The target is a helix-turn-helix transcriptional regulator from Burkholderiaceae, possibly one domain of the full protein. Its site spans several helices and adjoining loops, mixing alanines and leucines with charged side chains.

Target sequence: MNSNDDDALGALEMRMRAIVAENIRAARARRALSQDEMAELAGVHRNYLGSIEREQRNISIESLCKLALALGCEPFELLQTDFTPRRQ

The binder is an antibody Fv, numbered sequentially along each chain, heavy and light.

Starting sequences: VH: QVQLVQSGAEVKKPGASVKLSCKASGFTSSRLVISWVRQAPGQGLEWMGEISLRYGYTNYAQKFQGRVTITADTSTSTAYMELSSLRSEDTAVYYCARSLFKPPPSPYTRGTFYLESWGQGTLVTVSS VL: DIQMTQSPSSLSASVGDKVTITCHASQGSRYPVAWYQQKPGKAPKPLIYANSNLASGVPSRFSGGGSGADYTLTISSLQPEDFATYYCQQDYFTGFTFGQGTKVEIK

Structure prediction before any mutation:
Amino acid sequence: MNSNDDDALGALEMRMRAIVAENIRAARARRALSQDEMAELAGVHRNYLGSIEREQRNISIESLCKLALALGCEPFELLQTDFTPRRQ
Amino acid sequence: QVQLVQSGAEVKKPGASVKLSCKASGFTSSRLVISWVRQAPGQGLEWMGEISLRYGYTNYAQKFQGRVTITADTSTSTAYMELSSLRSEDTAVYYCARSLFKPPPSPYTRGTFYLESWGQGTLVTVSS
Amino acid sequence: DIQMTQSPSSLSASVGDKVTITCHASQGSRYPVAWYQQKPGKAPKPLIYANSNLASGVPSRFSGGGSGADYTLTISSLQPEDFATYYCQQDYFTGFTFGQGTKVEIK
């Protein structure tokens, strides 16, 4: 096993967990939803949502789509790093 | 329904800053999300940014990133918008508006978000 | 990027006419559309949210619709109080994008 490949993969996964967590927190805050309310609307378990927002779990594609529908946004928006570049 | 009352008109010189206020009544501040929208004379509406009062999260339109700062005081249910480095093209009426999220009624429909209640607007004039 | 293009930019019509305003979304039908009415010197008021739902207190002569990336606001029988500028708006993930507006003048 190449340790450089493992280091790069791990760093990328950690960065993506942080991006998803921040996007979900921001989107939920924008809609004035608690974690409990968000989980209920999306049909996901509250503990699962909480672990995603704490950057402790990879989000499944299914859960990403459930959250996006409940939030009224696109799944790809929960993966992006910048909320403002649409005008540029 | 939420009522939004904005601070009075301002006249500023280029290069100055302006800080406008928007006081909400009729609801607790923990549920308020306030947007700021401006309208230059004879022009359309332009969204500037928002704040979630409960969570303190802010989001700014890219055009205003670096010049706009939106804050809130939850104890008074008041949002503030500060625009710096003013230019003549910043002459506009500045509105605050309550963003209301309508959650989806079922798993196969989308939640929606619109500007439900608007303040009366504040004219800011930037002239030499 | 998200752009909302309204047509026409202005129109003149008589009381009783059916008026239709179109809003084209550059990102297709991905995001719901709201419609606002603004009278001179006043703040905008919501008319329609989520493409077709009437906001509270809005007369039933107003309706929203459309297909694909083209959204419509229809006034089935124009009244004198409907003289105003109308804006469409898409709710985007990190904010709102407005159309440029349509001014409705009554002949």

Every structure and binding effect described here is computed, not measured. Each variant is compared with the parent sequence, meaning the best design so far.

## Lysine and serine in CDR-H3

What happens with heavy R110K/G111S and light G95A in CDR-L3?

Result: Predicted affinity holds level, and the parent sequence stays. Lysine keeps arginine's salt bridge to target E74 but loses its hydrogen bonds to the backbone of target G72 and C73. Serine may compensate by bonding to the backbone of target A70 and G72. Light 95 remains peripheral.

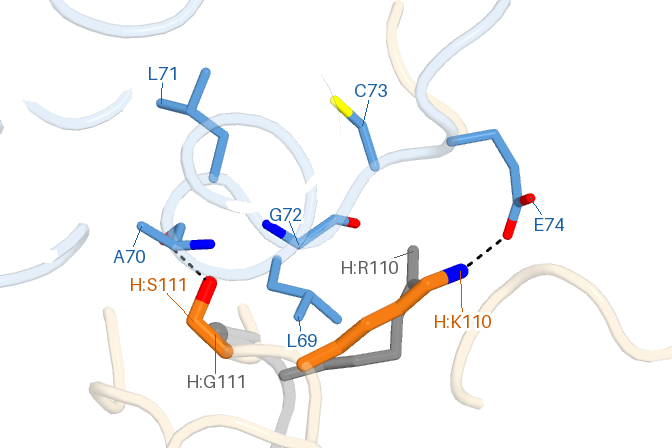
Heavy R110K/G111S beside target L69 through E74, with old side chains gray, new ones orange and target residues blue. Only one of the repeated predictions is pictured each time, with dashes for its possible hydrogen bonds; the description keeps to bonds found in a majority of the models.

## Two aromatics and an aspartate

How does heavy Y57F/F101A fare with light D91N?

Result: This variant underperforms in silico and is dropped. In the parent sequence, heavy Y57 rests on target A26 and A29, heavy F101 covers target R31, L33 and L71, and light D91 pairs with target R30. Lost packing or charge could be responsible, but the variant cannot be placed reliably.

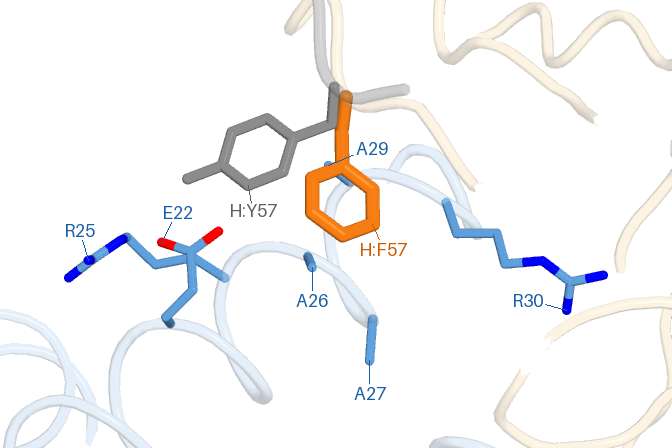
Heavy Y57F, overlaid on the parent pose, near target A26, A29 and R30.

## Methionine at heavy 110

What does heavy R110M do alone?

Result: Predicted affinity is about unchanged, so the parent sequence stands. Methionine trades the salt bridge and hydrogen bonds for packing against target L69, G72 and C73, suggesting that a positive charge is optional here.

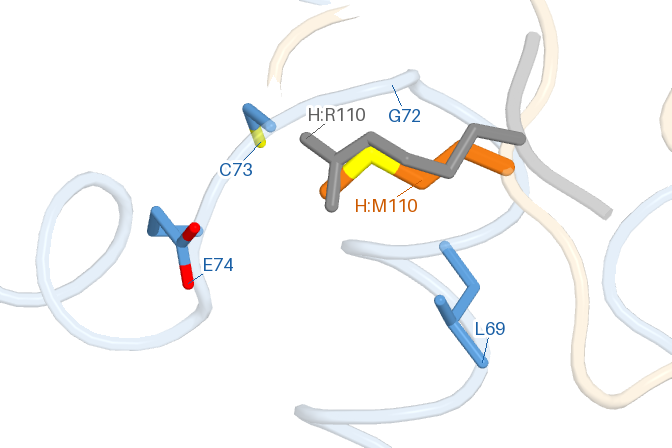
Heavy R110M beside target L69, G72, C73 and E74.

## Leucine, histidine and serine

What follows from heavy Y57L in CDR-H2 with light R30H/T94S?

Result: The variant ties in silico and is not kept. Leucine preserves tyrosine's packing and adds target R30 and R86, so a ring seems unnecessary. Light H30 holds target E74 but loses F76, while light S94 gives up target F83.

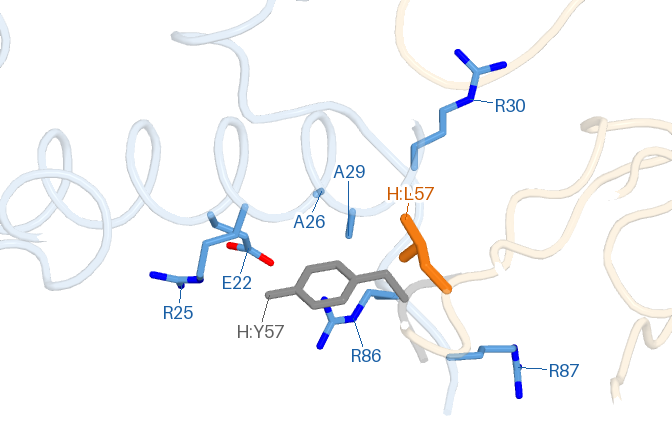
Heavy Y57L near target A26, A29, R30 and R86.

## Tryptophan, tyrosine and threonine

How does heavy Y57W/R110Y/G111T compare?

Result: Little change in binding is expected, and the parent sequence remains. The broad tryptophan reaches target R30, T84 and R87. That may offset losses in CDR-H3, where tyrosine only packs against target L69 and threonine loses glycine's backbone hydrogen bond to that residue.

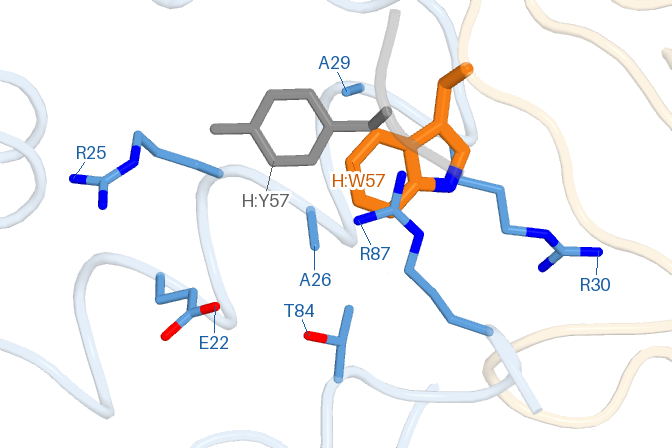
Heavy Y57W near target A26, A29, R30, T84 and R87.

## Aromatics on both chains

What is the effect of heavy Y55K with light Y31F/F93Y?

Result: Predicted affinity falls sharply, and the variant is discarded without a dependable pose. Heavy Y55 normally lies on target A29 and A32 and bonds to the backbone of target L33, a role lysine may fill poorly. Light Y31F removes the hydroxyl that bonds to target E77, while light F93Y adds one to a largely nonpolar contact. Any could contribute.

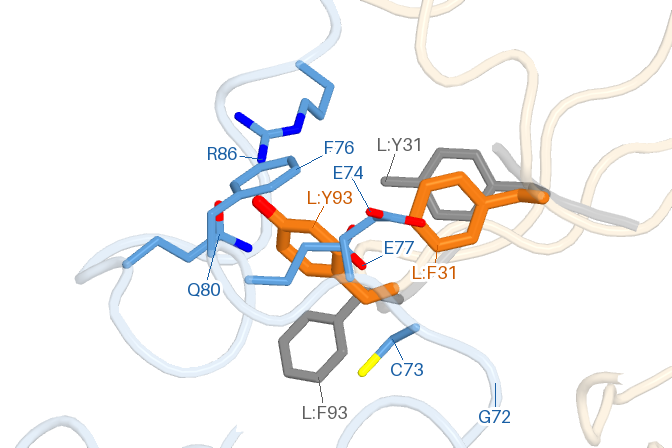
Light Y31F/F93Y, overlaid on the parent pose, near target C73, E74 and E77.

## Two isoleucines and a tryptophan

What about heavy Y57I/F101W with light F93I?

Result: These replacements are expected to hurt badly and are left behind. Light F93 had spread across target N23, A27, C73, E77, L78 and F83. Branched isoleucines may substitute poorly for flat rings, and tryptophan may crowd heavy 101, but the modelled complex is too uncertain to tell.

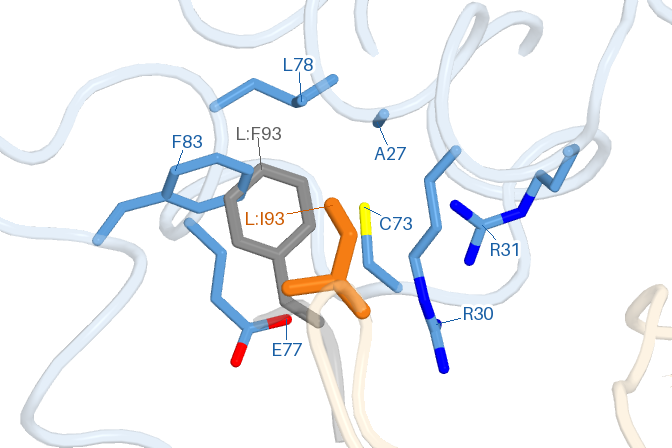
Light F93I near target A27, C73, E77, L78 and F83.

## Ring swaps and an alanine

Where does heavy Y57F/G111A/F113H with light F93Y land?

Result: It matches the parent sequence in silico and is not adopted. Heavy F57 retains its packing, heavy A111 adds contact with target A70, and heavy H113 shifts from target R30 to R31. Light Y93 packs only on target E77 and F83. Heavy Y57F and light F93Y are tolerable here, which casts suspicion on their companions in earlier variants.

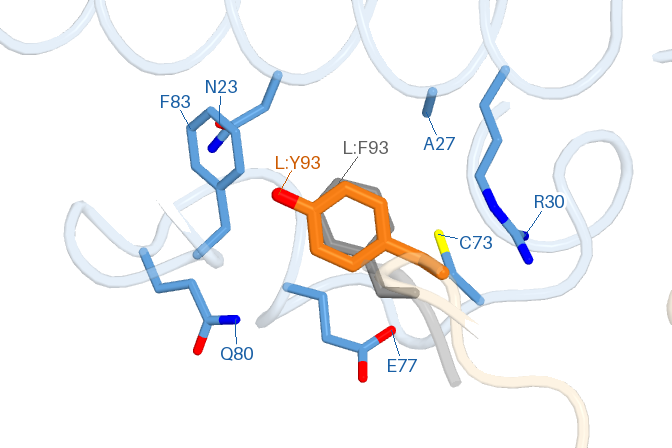
Light F93Y near target A27, C73, E77 and F83.

## CDR-H2 and its neighbours

How does binding respond to heavy V33Y/Y55L/Y57M with light F96W?

Result: Predicted affinity falls steeply, so the parent sequence stays. Heavy V33 and light F96 only graze the target around R30, and larger rings may not fit. Leucine also cannot reproduce the side-chain hydrogen bond of heavy Y55. With no trustworthy pose, these remain guesses.

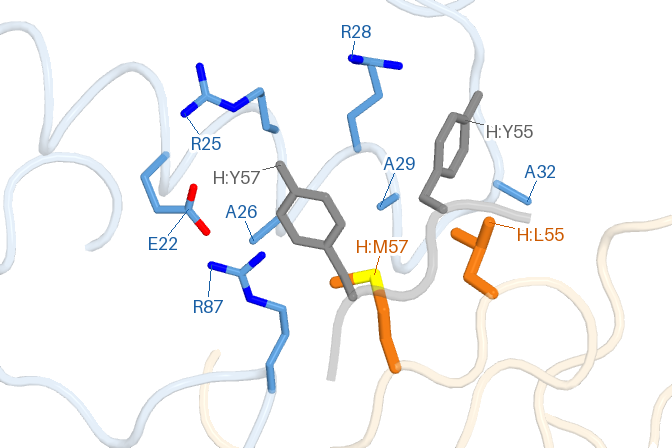
Heavy Y55L/Y57M near target A26, R28, A29 and A32.

## Leucine at heavy 101

What does heavy F101L do in CDR-H3?

Result: It outperforms in silico and becomes the parent sequence. Leucine keeps target R31 and L33 but releases L71. Nearby, heavy V33 gains packing on target R31, heavy S52 meets target R30, and heavy R54 takes over from heavy R31 in bonding to the backbone of target A32. A smaller hydrophobic side chain may let the neighbouring loops settle better.

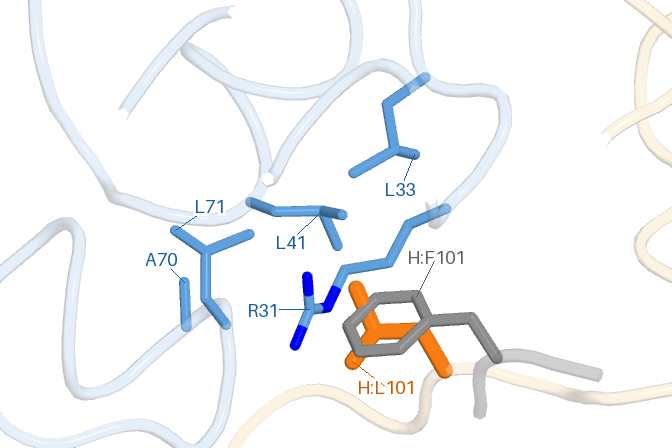
Heavy F101L among target R31, L33, L41, A70 and L71.

## Methionine, alanine and glutamate

What comes of heavy R110M/G111A with light A55E in CDR-L2?

Result: Predicted affinity rises, and all three replacements carry forward. Methionine exchanges arginine's polar bonds for packing along target G72, C73 and E74. Alanine keeps the backbone hydrogen bond to target L69 and adds packing on A70. Light 55 has no lasting contact either way. Nonpolar coverage plausibly helps, though R110M alone was neutral earlier and no single replacement can claim the gain.

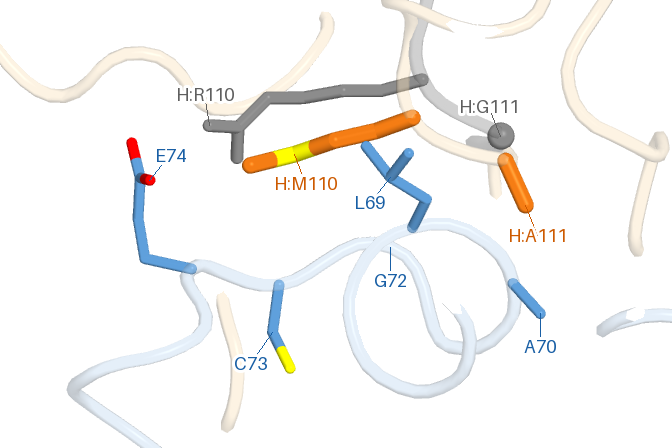
Heavy R110M/G111A beside target L69, A70, G72, C73 and E74.

## Around CDR-H3 and CDR-L3

How does heavy S99G/S106G/T109D fare with light G95Q?

Result: The set is expected to help and joins the parent sequence. Direct contacts do not explain why, since these positions touch the target faintly or not at all. Elsewhere, light Y31 gains a hydrogen bond to the backbone of target E74 while some packing disappears, so loop shape may be changing.

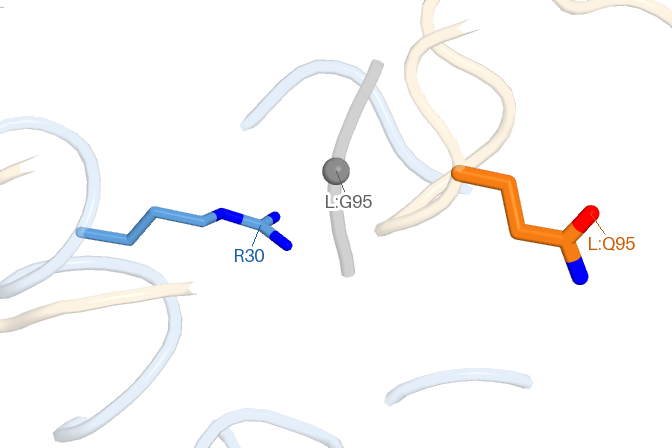
Light G95Q near target R30.

## Phenylalanine in CDR-H1

What does heavy L32F change?

Result: The variant underperforms in silico, so leucine stays. Both side chains merely brush target A32, and small packing shifts elsewhere offer no clear explanation.

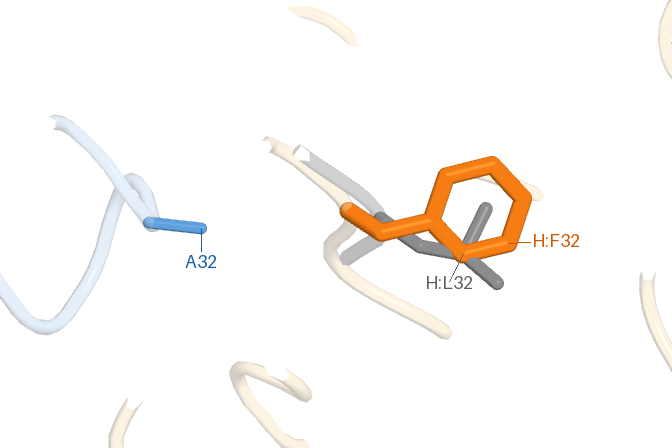
Heavy L32F near target A32.

## Tyrosine, glutamine and lysine

What happens with heavy S52Y/A111Q and light Y31K?

Result: Predicted affinity falls a long way, and none is kept. Heavy S52 bonds to the backbone of target A29 and heavy A111 sits against target A70, where there may be little room for bulk. Light Y31K removes a tyrosine that bonds to target E74 and E77. No convincing pose emerges to separate these possibilities.

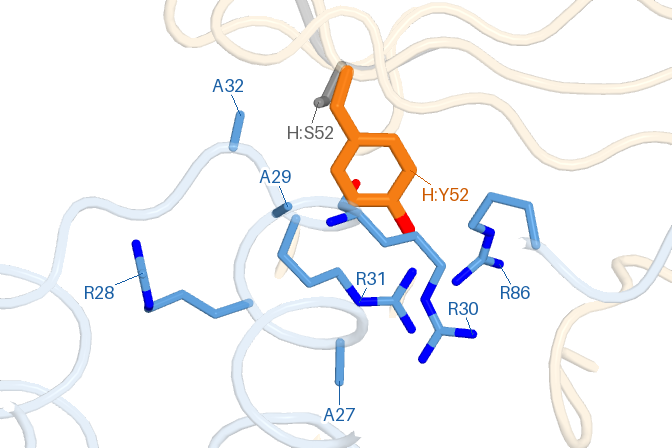
Heavy S52Y, overlaid on the parent pose, near target A29, R30 and A32.

## Aspartate, arginine and phenylalanine

How does heavy G56D/M110R/L115F compare?

Result: This combination is expected to hurt and is set aside. Arginine regains its salt bridge to target E74 but loses methionine's packing on C73 and E74. Light R30 and Y31 also lose their bonds to target E74, hinting at competition for it. Heavy 56 and 115 make no steady contact, though indirect effects are possible.

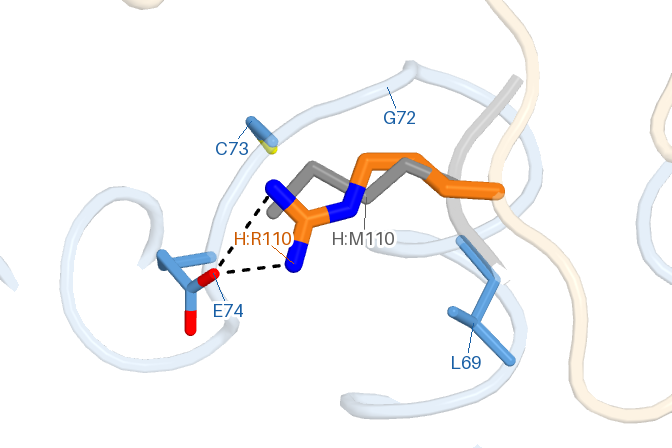
Heavy M110R beside target L69, G72, C73 and E74.

## Arginine in CDR-H2

What does heavy Y55R do by itself?

Result: Predicted affinity falls, and tyrosine stays. It had packed against target A29, A32 and L33 while bonding to target R28 and the L33 backbone. Arginine loses all of this and sits near target R87, where like charges probably repel.

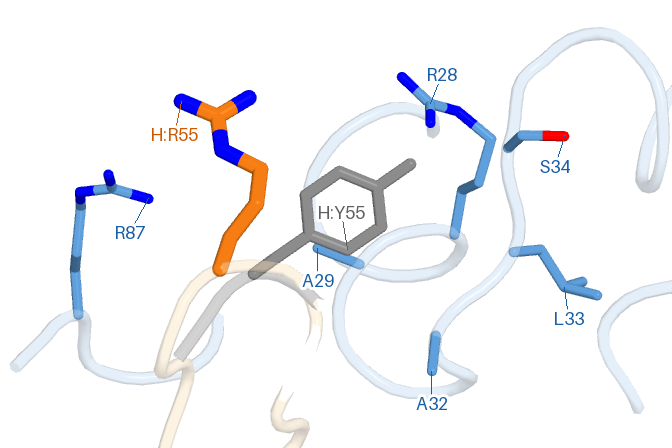
Heavy Y55R near target R28, A29, A32, L33 and R87.

## Leucine at heavy 109

What is the effect of heavy D109L in CDR-H3?

Result: Leucine underperforms aspartate in silico and is not retained. Either only skims target L69, but heavy M110 now loses target E74 and heavy A111 loses target A70. Aspartate may help position these neighbours.

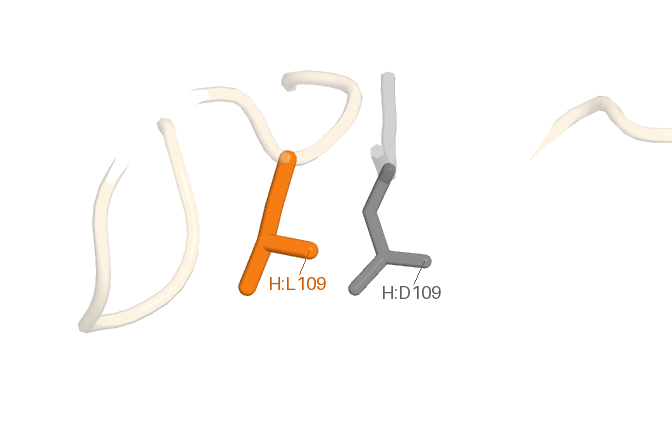
Close-up of heavy D109L.

## The resulting design

The best design carries heavy S99G/F101L/S106G/T109D/R110M/G111A and light A55E/G95Q. It far outperforms the start in silico, with moderate confidence in its modelled interface.

Final sequences: VH: QVQLVQSGAEVKKPGASVKLSCKASGFTSSRLVISWVRQAPGQGLEWMGEISLRYGYTNYAQKFQGRVTITADTSTSTAYMELSSLRSEDTAVYYCARGLLKPPPGPYDMATFYLESWGQGTLVTVSS VL: DIQMTQSPSSLSASVGDKVTITCHASQGSRYPVAWYQQKPGKAPKPLIYANSNLESGVPSRFSGGGSGADYTLTISSLQPEDFATYYCQQDYFTQFTFGQGTKVEIK

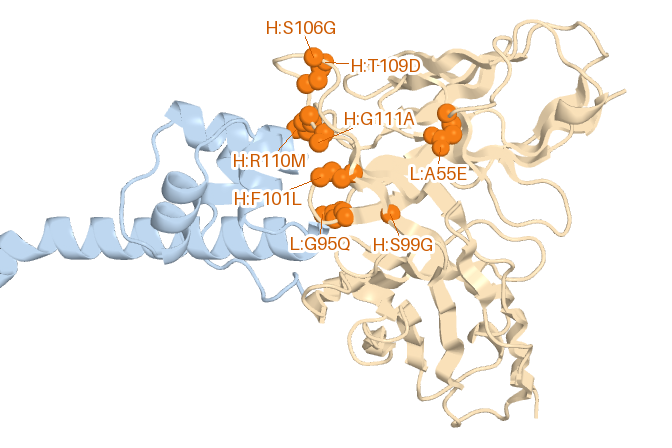
The final complex, with the target pale blue, the binder pale orange and side chains that differ from the start as orange spheres.

## What this target wants

Around target A29 to L33, the predictions favor tyrosine at heavy 55, which offers both packing and hydrogen bonds, and leucine over phenylalanine at heavy 101. A small serine at heavy 52 reaches the target backbone, while heavy 57 accepts several large side chains.

Along target L69 to E74, they favor methionine and alanine at heavy 110 and 111, as part of a combination, with aspartate rather than leucine at heavy 109. Light Y31 and F93 supply aromatic contacts around target C73 and E77. Opposite charges complete the modelled interface: heavy R31 and R54 pair with target E37, light R30 with target E74, and light D91 with target R31.

The predictions disfavor a positive charge at heavy 55 and phenylalanine at heavy 32. Large rings at heavy 33 or 52, alanine or tryptophan at heavy 101, and replacing light Y31 also look risky, although that evidence comes only from combined replacements.